# An antibody Fv on a mycobacterial PASTA domain protein

## The target surface

The binder covers a patch of strands and loops on a PASTA domain-containing protein from *Mycobacterium*. A proline-rich loop forms one side of the patch. Next to it lie an acidic residue, a few small hydrophobic and polar strand residues, and a loop carrying histidines. The modelled surface therefore offers flat greasy patches, exposed backbone and a little charge. Every structure and every binding effect on this page was computed; none was measured.

The binder is an antibody Fv, with heavy chain HC and light chain LC. Numbering is sequential along each chain, not an antibody scheme. Binder residues carry HC or LC, and the other numbered residues belong to the target.

Target sequence: MPDLIGQNAGPVEDRLKGLGITNIELSSANPEYKSVWVASNWTVVSTDPPPGCSINAHHQVVVYVTK

Starting design: VH: EVKLQESGGGLVQPGGSLKLSCATSGFTFSDYGMYWVRQTPEKRLEWVAYILESEGSTYYPDTVKGRFTISRDNAKNTLYLQMSRLKSEDTAMYYCARGNKTKGMDYWGQGTTVTVSS VL: DIVLTQSPSSLSASLGDTITITCHASQNIYILLSWYQQKPGNIPKLLIYKASNLDTGVPSRFSGSGSGTGFTLTISSLQPEDIATYYCQQYLTYPRTFGGGTKLEIK

Computed backbone of the complex, before any changes:
Amino acid sequence: MPDLIGQNAGPVEDRLKGLGITNIELSSANPEYKSVWVASNWTVVSTDPPPGCSINAHHQVVVYVTK
Amino acid sequence: EVKLQESGGGLVQPGGSLKLSCATSGFTFSDYGMYWVRQTPEKRLEWVAYILESEGSTYYPDTVKGRFTISRDNAKNTLYLQMSRLKSEDTAMYYCARGNKTKGMDYWGQGTTVTVSS
Amino acid sequence: DIVLTQSPSSLSASLGDTITITCHASQNIYILLSWYQQKPGNIPKLLIYKASNLDTGVPSRFSGSGSGTGFTLTISSLQPEDIATYYCQQYLTYPRTFGGGTKLEIK
């Protein structure tokens, strides 16, 4: 699992797909927004699983983002 | 209907070992990360271990790292906690819980009691 | 580690009251906070996730609010079945940590 924390969320899904990860969700950590529509406006604040974890295509990755 | 049932608790002396099991049903076990969480006699909740959906990726707080090992058998829908070098402060009710990456711990088992006493 | 401090540690209220319970985080956790209910002699149950979202089947008299470091669980129109200990839990980072709990009793 790459360390995405602090990065712009725009390229995140493609970067993870390039590593073979297919089960990806961007989730808003911002109380003012329920959904993430334009990922390039958002910054990564956390991931589950955390950075450095070994994952495969079956594992769910949730990327928490804010703006 | 999601069901989680822990077993294997008991009385053990300091320095001893114990293996807990958590039998699961009512959901696709291999789709979920799983937690062990303990509740102390003072009613504090403490995270103890986490394992991802597969059998290889595990996390522990410093308080149990090196002493406890979480594992899972996805073919048997069963989660495990191997506890070694037990201390009196490990005395607690041990729960397994299903991880939900957007909600936290969405289903909890019934708990099994571990008592570490001389 | 992120420390969660709940307030009060216990409270007593009457049926029909509205009460609030607070949870303070030692650093910004955005909205990545859940609330759990544990009735006497029972297991914990998820009530609220992402600070304000009710889990399935949770009565609408429960509500949550807050972001950053300050969070509130509100229970309106208290019912006898609301006797429980309530815990907050953060899931921004590892280690996952819980608040110390708030014990609610009905007068």

In the starting model, CDR-H3 reached the middle of the patch through HC Lys101, near target Asp48, Gln60 and Val62. CDR-H2 lay over target Pro49, Pro50 and His59. The light chain covered target Ala29 and Pro31, and LC Arg96 formed a salt bridge with target Asp48. This design was the first reference, and each candidate was compared with the reference of its moment.

## The centre: CDR-H3 and CDR-L3

The first candidate had leucine in place of HC Thr102, a CDR-H3 residue that rested against target Val62. Leucine in place of HC Thr102 — predicted call: better. It became the reference. HC Leu102 still lay against Val62 and now also touched target Glu25. The likely reason is size and greasiness: leucine offers a hydrophobic strand residue more contact than threonine does.

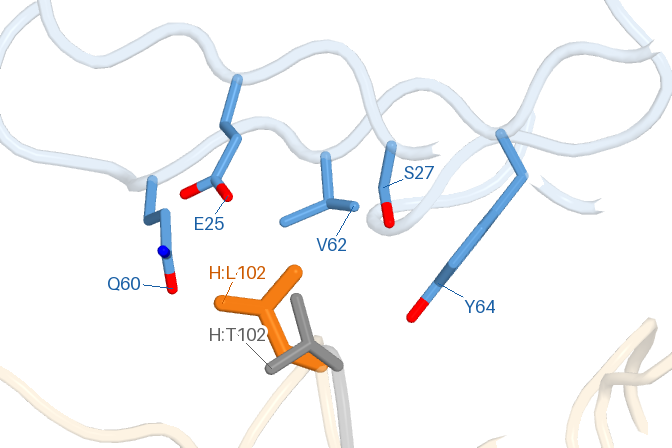
Close-up of leucine (orange) in place of HC Thr102 (gray), with target Glu25, Ser27, Gln60, Val62 and Tyr64 in blue. In every panel, a dashed line is a polar contact in that particular model; only those that persist from model to model count as bonds in the text.

The next candidate had glutamate in place of LC Arg96, the CDR-L3 residue bridged to target Asp48. Judged against the reference, the glutamate variant's predicted hold on the target was looser, so arginine stayed. LC Glu96 kept no steady contact with the target, and HC Lys101 lost its contact with Pro49. Placing a negative charge near the acidic Asp48 probably replaced attraction with repulsion.

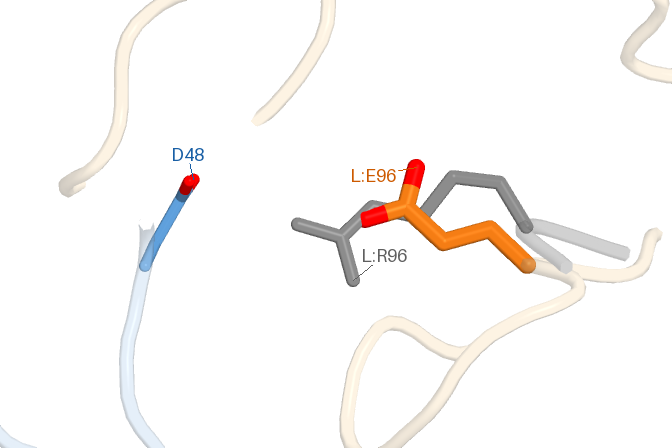
Close-up of glutamate in place of LC Arg96, with target Asp48.

Phenylalanine in place of LC Tyr94 removed a single hydroxyl from a CDR-L3 side chain that lay against target Pro50. Phenylalanine in place of LC Tyr94 vs. the reference: predicted equivalent. The edit was not kept. LC Phe94 still covered Pro50. Around it, HC Tyr50 gained a hydrogen bond to target Asp48 and the backbone of HC Leu102 gained one to target Tyr64, while HC Lys101 lost its contact with Pro49. The ring, more than the hydroxyl, appeared to matter against the proline.

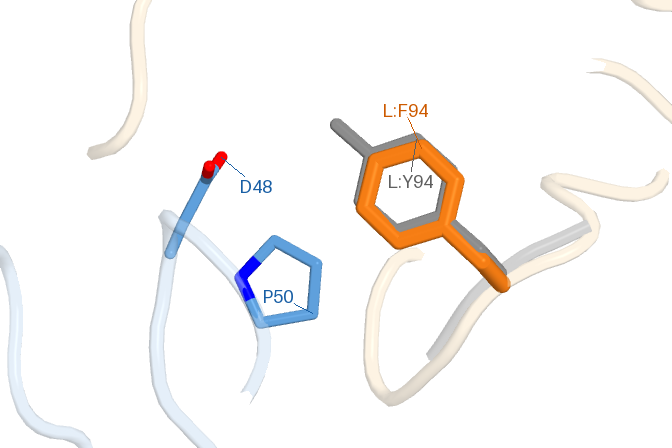
Close-up of phenylalanine in place of LC Tyr94, with target Asp48 and Pro50.

Isoleucine in place of LC Leu92 came next. The leucine's backbone made a hydrogen bond to target Ser46. Binding-wise, the isoleucine variant was predicted to be unchanged, and the reference stayed as it was. The backbone bond survived, and the new side chain also touched Ser46. Since the two side chains are similar in size and greasiness, a small effect is unsurprising.

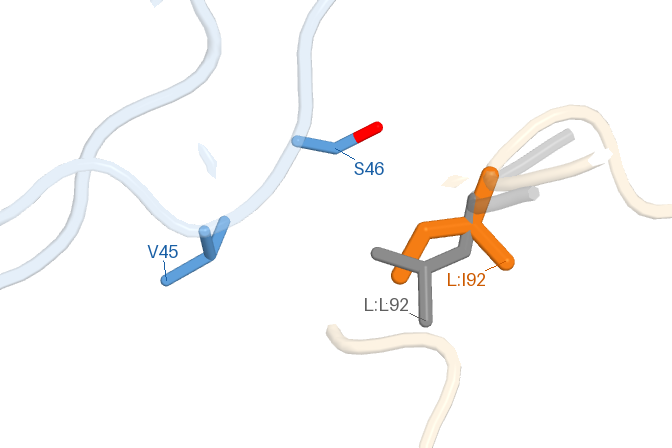
Close-up of isoleucine in place of LC Leu92, with target Val45 and Ser46.

## The heavy chain's first two loops

Methionine in place of HC Asp31 altered a CDR-H1 residue that had no steady contact with the target. The short version for this edit: likely no change in binding. The reference was retained. HC Met31 made no steady contact either, which fits a position at the margin of the interface.

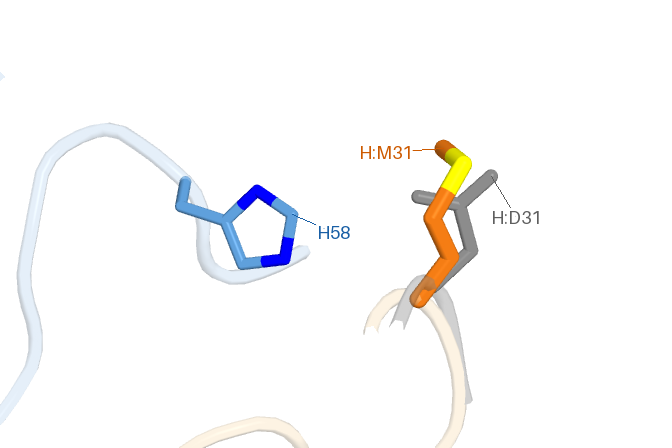
Close-up of methionine in place of HC Asp31, with target His58.

Threonine in place of HC Glu53 changed a CDR-H2 residue that lay against target His59 and whose side chain hydrogen-bonded to the backbone of target Gln60. Next to the reference, the threonine variant was predicted to bind the target worse, and glutamate was kept. HC Thr53 made a hydrogen bond to His59 but none to Gln60. HC Ser54 lost its packing against His59. HC Lys101 gained a salt bridge with Asp48 but lost its contact with Pro49 and its own bond to the Gln60 backbone. The shorter side chain probably could not replace what glutamate had held.

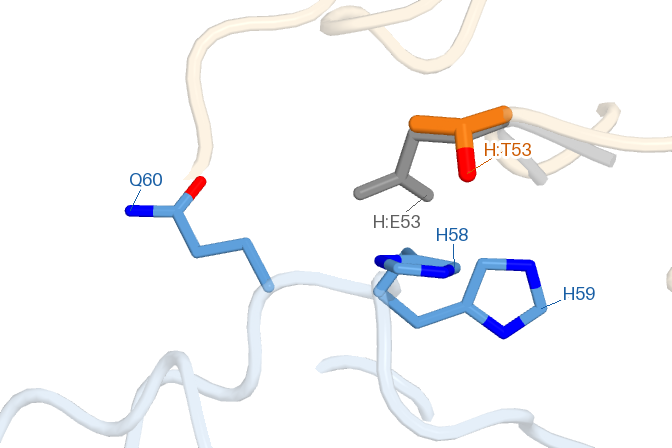
Close-up of threonine in place of HC Glu53, with target His58, His59 and Gln60.

Asparagine in place of HC Ser57 was tried at a CDR-H2 position whose side chain hydrogen-bonded to the backbone of target Ser54. Asparagine in place of HC Ser57 — predicted call: no difference. Serine stayed in the reference. HC Asn57 kept the bond and also rested against Ser54. Both residues are polar and uncharged, which may be why the exchange cost so little.

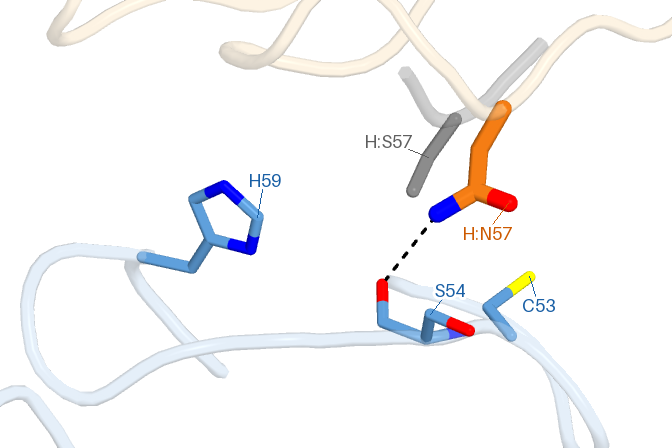
Close-up of asparagine in place of HC Ser57, with target Cys53, Ser54 and His59.

Glycine in place of HC Ser54 removed a CDR-H2 side chain that touched target His59 and hydrogen-bonded to it. Judged against the reference, the glycine variant's predicted hold was neither firmer nor looser, and serine was kept. HC Gly54 had no steady contact, but the backbone of neighbouring HC Glu53 gained a hydrogen bond to His59. That new bond may have made up for the lost one.

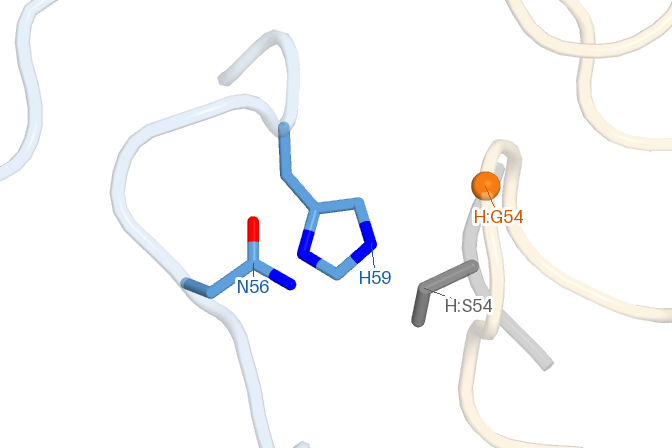
Close-up of glycine in place of HC Ser54, with target Asn56 and His59.

## CDR-L1 and the CDR-H3 lysine

One candidate carried two CDR-L1 edits: methionine in place of LC Ile31, which lay against target Ala29 and Pro31, and methionine in place of LC Leu32, which lay against target Tyr64. The paired methionine edits vs. the reference: predicted weaker. Neither was kept. Both methionines touched the same target residues as before, so the contacts do not explain the loss, and the pair cannot show which edit was responsible.

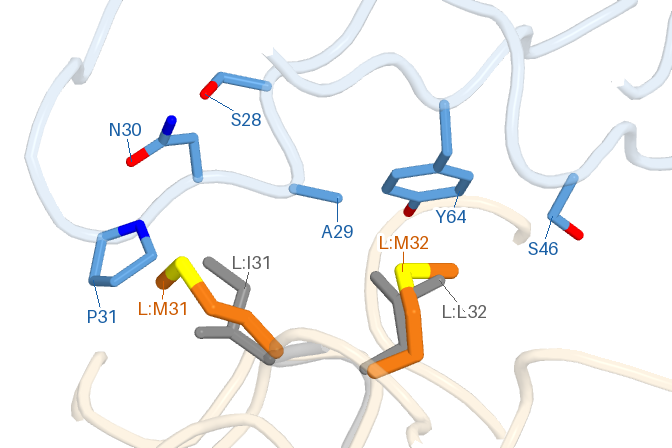
Close-up of methionine in place of both LC Ile31 and LC Leu32, with target Ser28, Ala29, Asn30, Pro31, Ser46 and Tyr64.

Valine in place of HC Lys101 went to the most connected residue of CDR-H3. The lysine touched target Asp48, Pro49, Gln60 and Val62. Its side chain hydrogen-bonded to the backbone of Gln60, and its own backbone bonded to Tyr64. Binding-wise, the valine variant was predicted to be severely impaired, and lysine remained. The model gave no placement reliable enough for the new contacts to be read. Valine is shorter and has no charge to offer Asp48, which probably accounts for much of the drop.

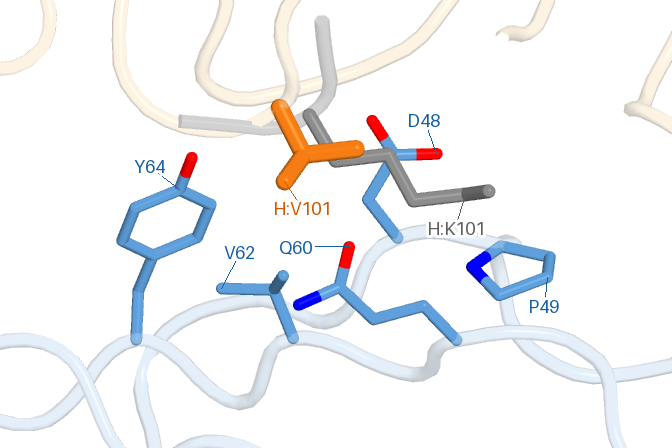
Close-up of valine in place of HC Lys101, with target Asp48, Pro49, Gln60, Val62 and Tyr64.

## The proline loop and the outer positions

Another candidate paired arginine in place of HC Tyr59 with phenylalanine in place of LC Tyr94. HC Tyr59, in CDR-H2, lay against target Pro50 and Cys53; LC Tyr94 lay against Pro50. The short version for this pair: likely better binding. Both edits entered the reference. HC Arg59 still touched Pro50, and its side chain hydrogen-bonded to the backbone of target Pro51. LC Phe94 stayed on Pro50. HC Tyr50 gained a bond to Asp48, the HC Leu102 backbone gained one to Tyr64, and LC Tyr30 reached Thr66, while HC Lys101 lost Pro49. Because phenylalanine alone had made no predicted difference, the arginine is the likelier source of the gain, though the two may have acted together.

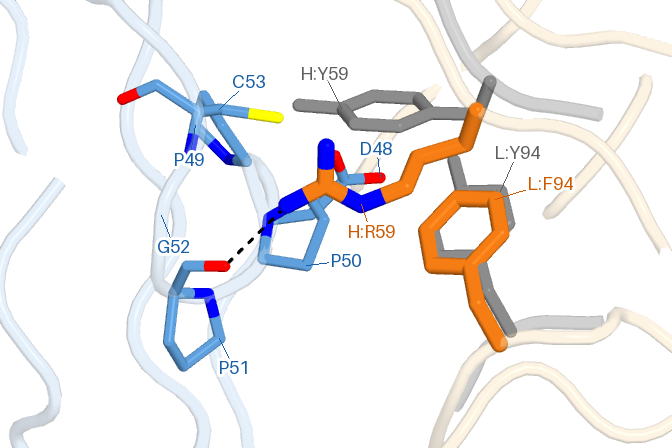
Close-up of arginine in place of HC Tyr59 and phenylalanine in place of LC Tyr94, with target Asp48, Pro49, Pro50, Pro51, Gly52 and Cys53.

Aspartate in place of LC Ser52 changed a CDR-L2 residue with no steady target contact. Next to the reference, the aspartate variant was predicted to bind the target equally well, and serine stayed. LC Asp52 formed a salt bridge with target Lys34. The lack of benefit may reflect the cost of drawing two charged groups out of water.

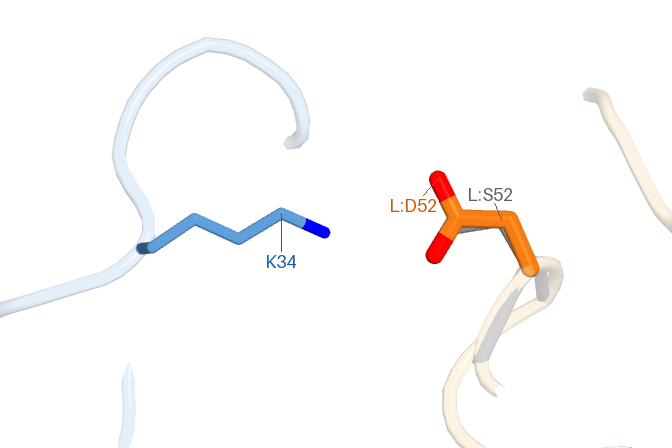
Close-up of aspartate in place of LC Ser52, with target Lys34.

Threonine in place of HC Gly33 altered a CDR-H1 position that had no steady contact with the target. Threonine in place of HC Gly33 — predicted call: better. It joined the reference. HC Thr33 made no steady contact itself, but HC Tyr50 now lay against Pro50 and HC Ser57 against Cys53, while LC Lys50 lost its contact with Tyr64. Any benefit was probably indirect, and the contacts do not settle how it arose.

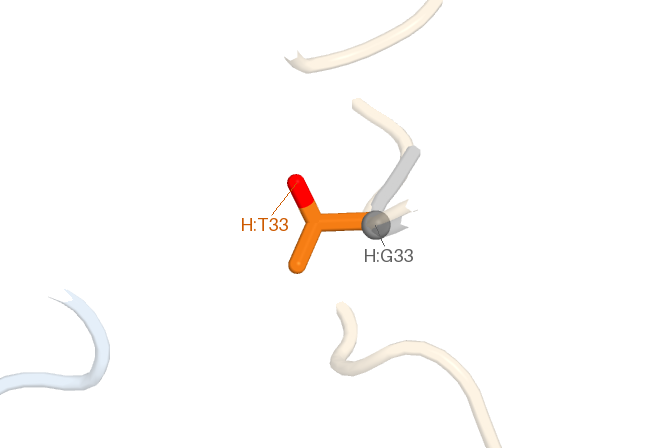
Close-up of threonine in place of HC Gly33, with no target residue close enough to be drawn.

## CDR-H2 beside the cysteine, and both chains' loops

Aspartate in place of HC Ser57 returned to the position that touched target Cys53 and bonded to the backbone of Ser54. Judged against the reference, the aspartate variant's predicted hold on the target was far looser, and serine stayed. HC Asp57 kept both of those interactions and also touched Ser54. Nearby, however, HC Tyr50 lost Pro50, HC Leu52 lost His59, and HC Glu53 lost its bond to the Gln60 backbone. The added negative charge is the likely culprit, as neutral asparagine had been tolerated here.

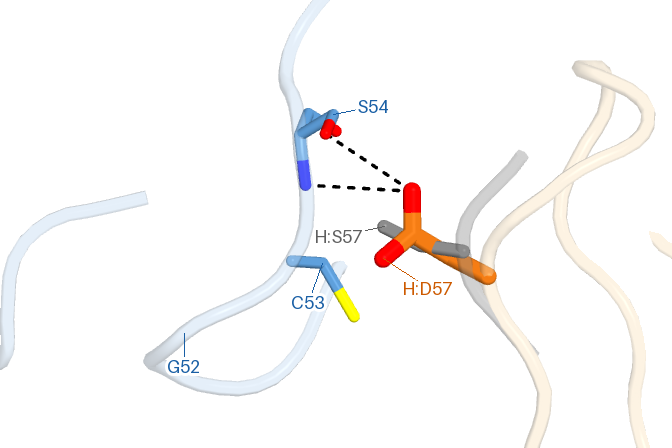
Close-up of aspartate in place of HC Ser57, with target Gly52, Cys53 and Ser54.

A further candidate combined glycine in place of LC Ile31, which covered target Ala29 and Pro31, with aspartate in place of LC Ser52, which had no steady contact. The paired edits vs. the reference: predicted equivalent. Neither was kept. LC Gly31 formed a backbone-to-backbone hydrogen bond with Ala29, and LC Asp52 again bridged to Lys34. The new backbone bond may have offset the lost side chain, but the pair does not isolate glycine's effect.

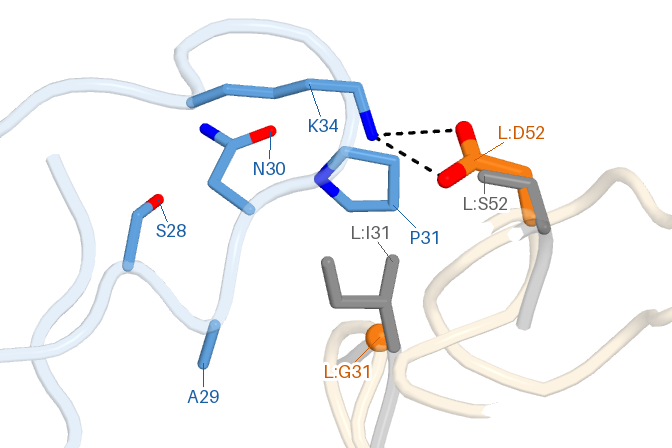
Close-up of glycine in place of LC Ile31 and aspartate in place of LC Ser52, with target Ser28, Ala29, Asn30, Pro31 and Lys34.

The following candidate had leucine in place of HC Ser57 and glutamine in place of HC Lys101. The serine touched Cys53 and bonded to the Ser54 backbone; the lysine touched Asp48, Gln60 and Val62, with its bonds to Gln60 and Tyr64. Binding-wise, this double variant was predicted to be severely impaired, and the reference kept both original residues. Neither new side chain could be placed reliably. Losing the lysine's charge may have contributed, but the pair leaves each edit's share unknown.

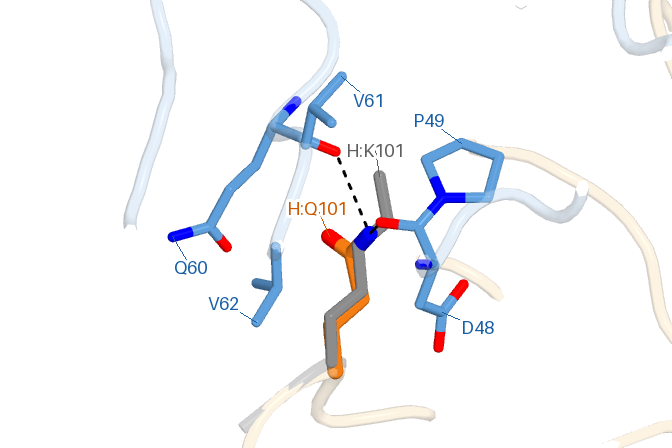
Close-up of glutamine in place of HC Lys101, with target Asp48, Pro49, Gln60, Val61 and Val62.

## The histidine loop and the light-chain edge

Threonine in place of HC Leu52 was combined with arginine in place of HC Ser54. The leucine touched target Pro49, Cys53 and His59; the serine hydrogen-bonded to His59. The short version for this pair: likely no change in binding. The reference was not altered. HC Thr52 kept Pro49 and Cys53 but lost His59, whereas HC Arg54 lay against His58 and His59, and the HC Glu53 backbone gained a bond to His59. The contacts gained and lost may simply have balanced.

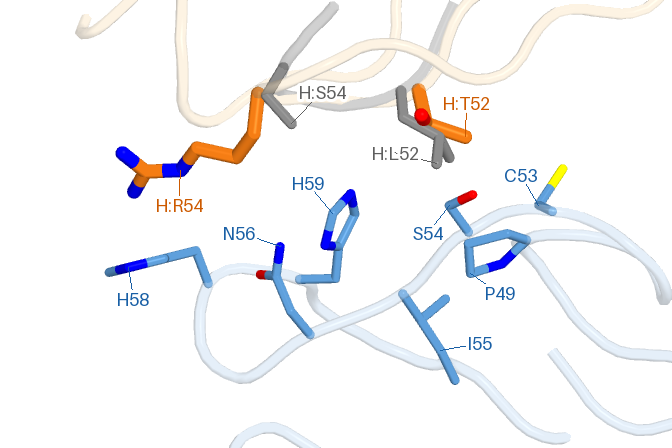
Close-up of threonine in place of HC Leu52 and arginine in place of HC Ser54, with target Pro49, Cys53, Ser54, Ile55, Asn56, His58 and His59.

Histidine in place of LC Tyr30, which lay against target Val45 and Thr66, came with lysine in place of LC Arg96, the salt-bridge partner of Asp48. Next to the reference, this double variant was predicted to bind the target equally well, and neither edit was adopted. LC His30 kept Val45 but lost Thr66, and LC Lys96 had no steady contact. Keeping a positive charge near Asp48 may have been enough, though the pairing leaves that uncertain.

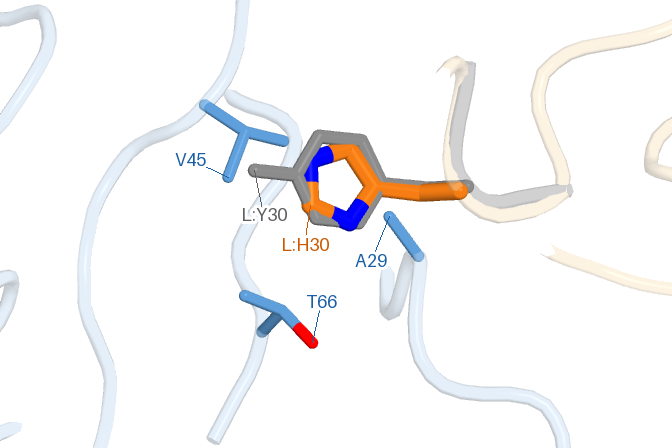
Close-up of histidine in place of LC Tyr30, with target Ala29, Val45 and Thr66.

## The final design

The best design overall was the reference that took in threonine at HC 33. It differs from the start by HC Gly33Thr, HC Tyr59Arg, HC Thr102Leu and LC Tyr94Phe, and its predicted binding is far better than the starting design's.

Final design: VH: EVKLQESGGGLVQPGGSLKLSCATSGFTFSDYTMYWVRQTPEKRLEWVAYILESEGSTRYPDTVKGRFTISRDNAKNTLYLQMSRLKSEDTAMYYCARGNKLKGMDYWGQGTTVTVSS VL: DIVLTQSPSSLSASLGDTITITCHASQNIYILLSWYQQKPGNIPKLLIYKASNLDTGVPSRFSGSGSGTGFTLTISSLQPEDIATYYCQQYLTFPRTFGGGTKLEIK

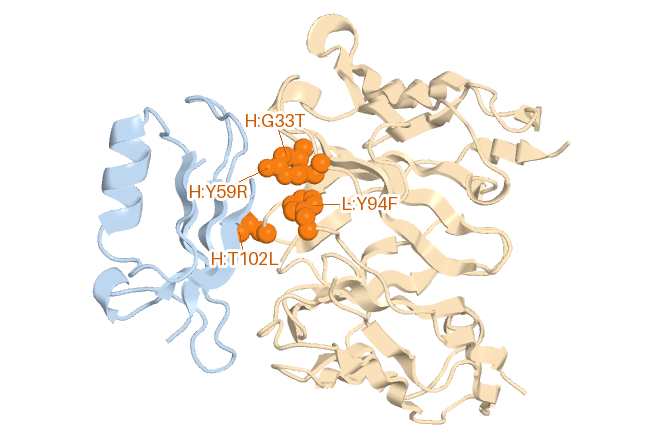
The whole final complex, with the target in pale blue, the binder in pale orange and the side chains that differ from the start as orange spheres.

## What this target wants from a binder

The predictions favor a long, positively charged side chain at HC 101, beside Asp48 and the Gln60 backbone. Valine there was costly, and glutamine was part of a costly pair. At HC 102 they favor a greasy residue over Val62. At LC 96 a positive charge suits the acidic Asp48 and a negative one should be avoided; lysine appeared acceptable, though only in a paired test.

Around the prolines, an aromatic ring at LC 94 is favored, with or without its hydroxyl. Arginine at HC 59 is probably helpful, although it was tested only alongside LC Phe94. HC 57 favors a small, neutral, polar residue that can bond to the Ser54 backbone. Aspartate should be avoided there, and leucine is doubtful, having failed only in company. HC 53 favors glutamate over threonine.

Other positions look more forgiving. HC 54 accepted glycine alone, and arginine when paired with HC Thr52. LC 92 accepted isoleucine, while HC 31 and LC 52 accepted changes without gain. In CDR-L1, methionine at LC 31 and 32 together is best avoided, for reasons the contacts leave open. Finally, threonine at HC 33 suggests that a residue without target contacts can still matter, perhaps through its neighbours.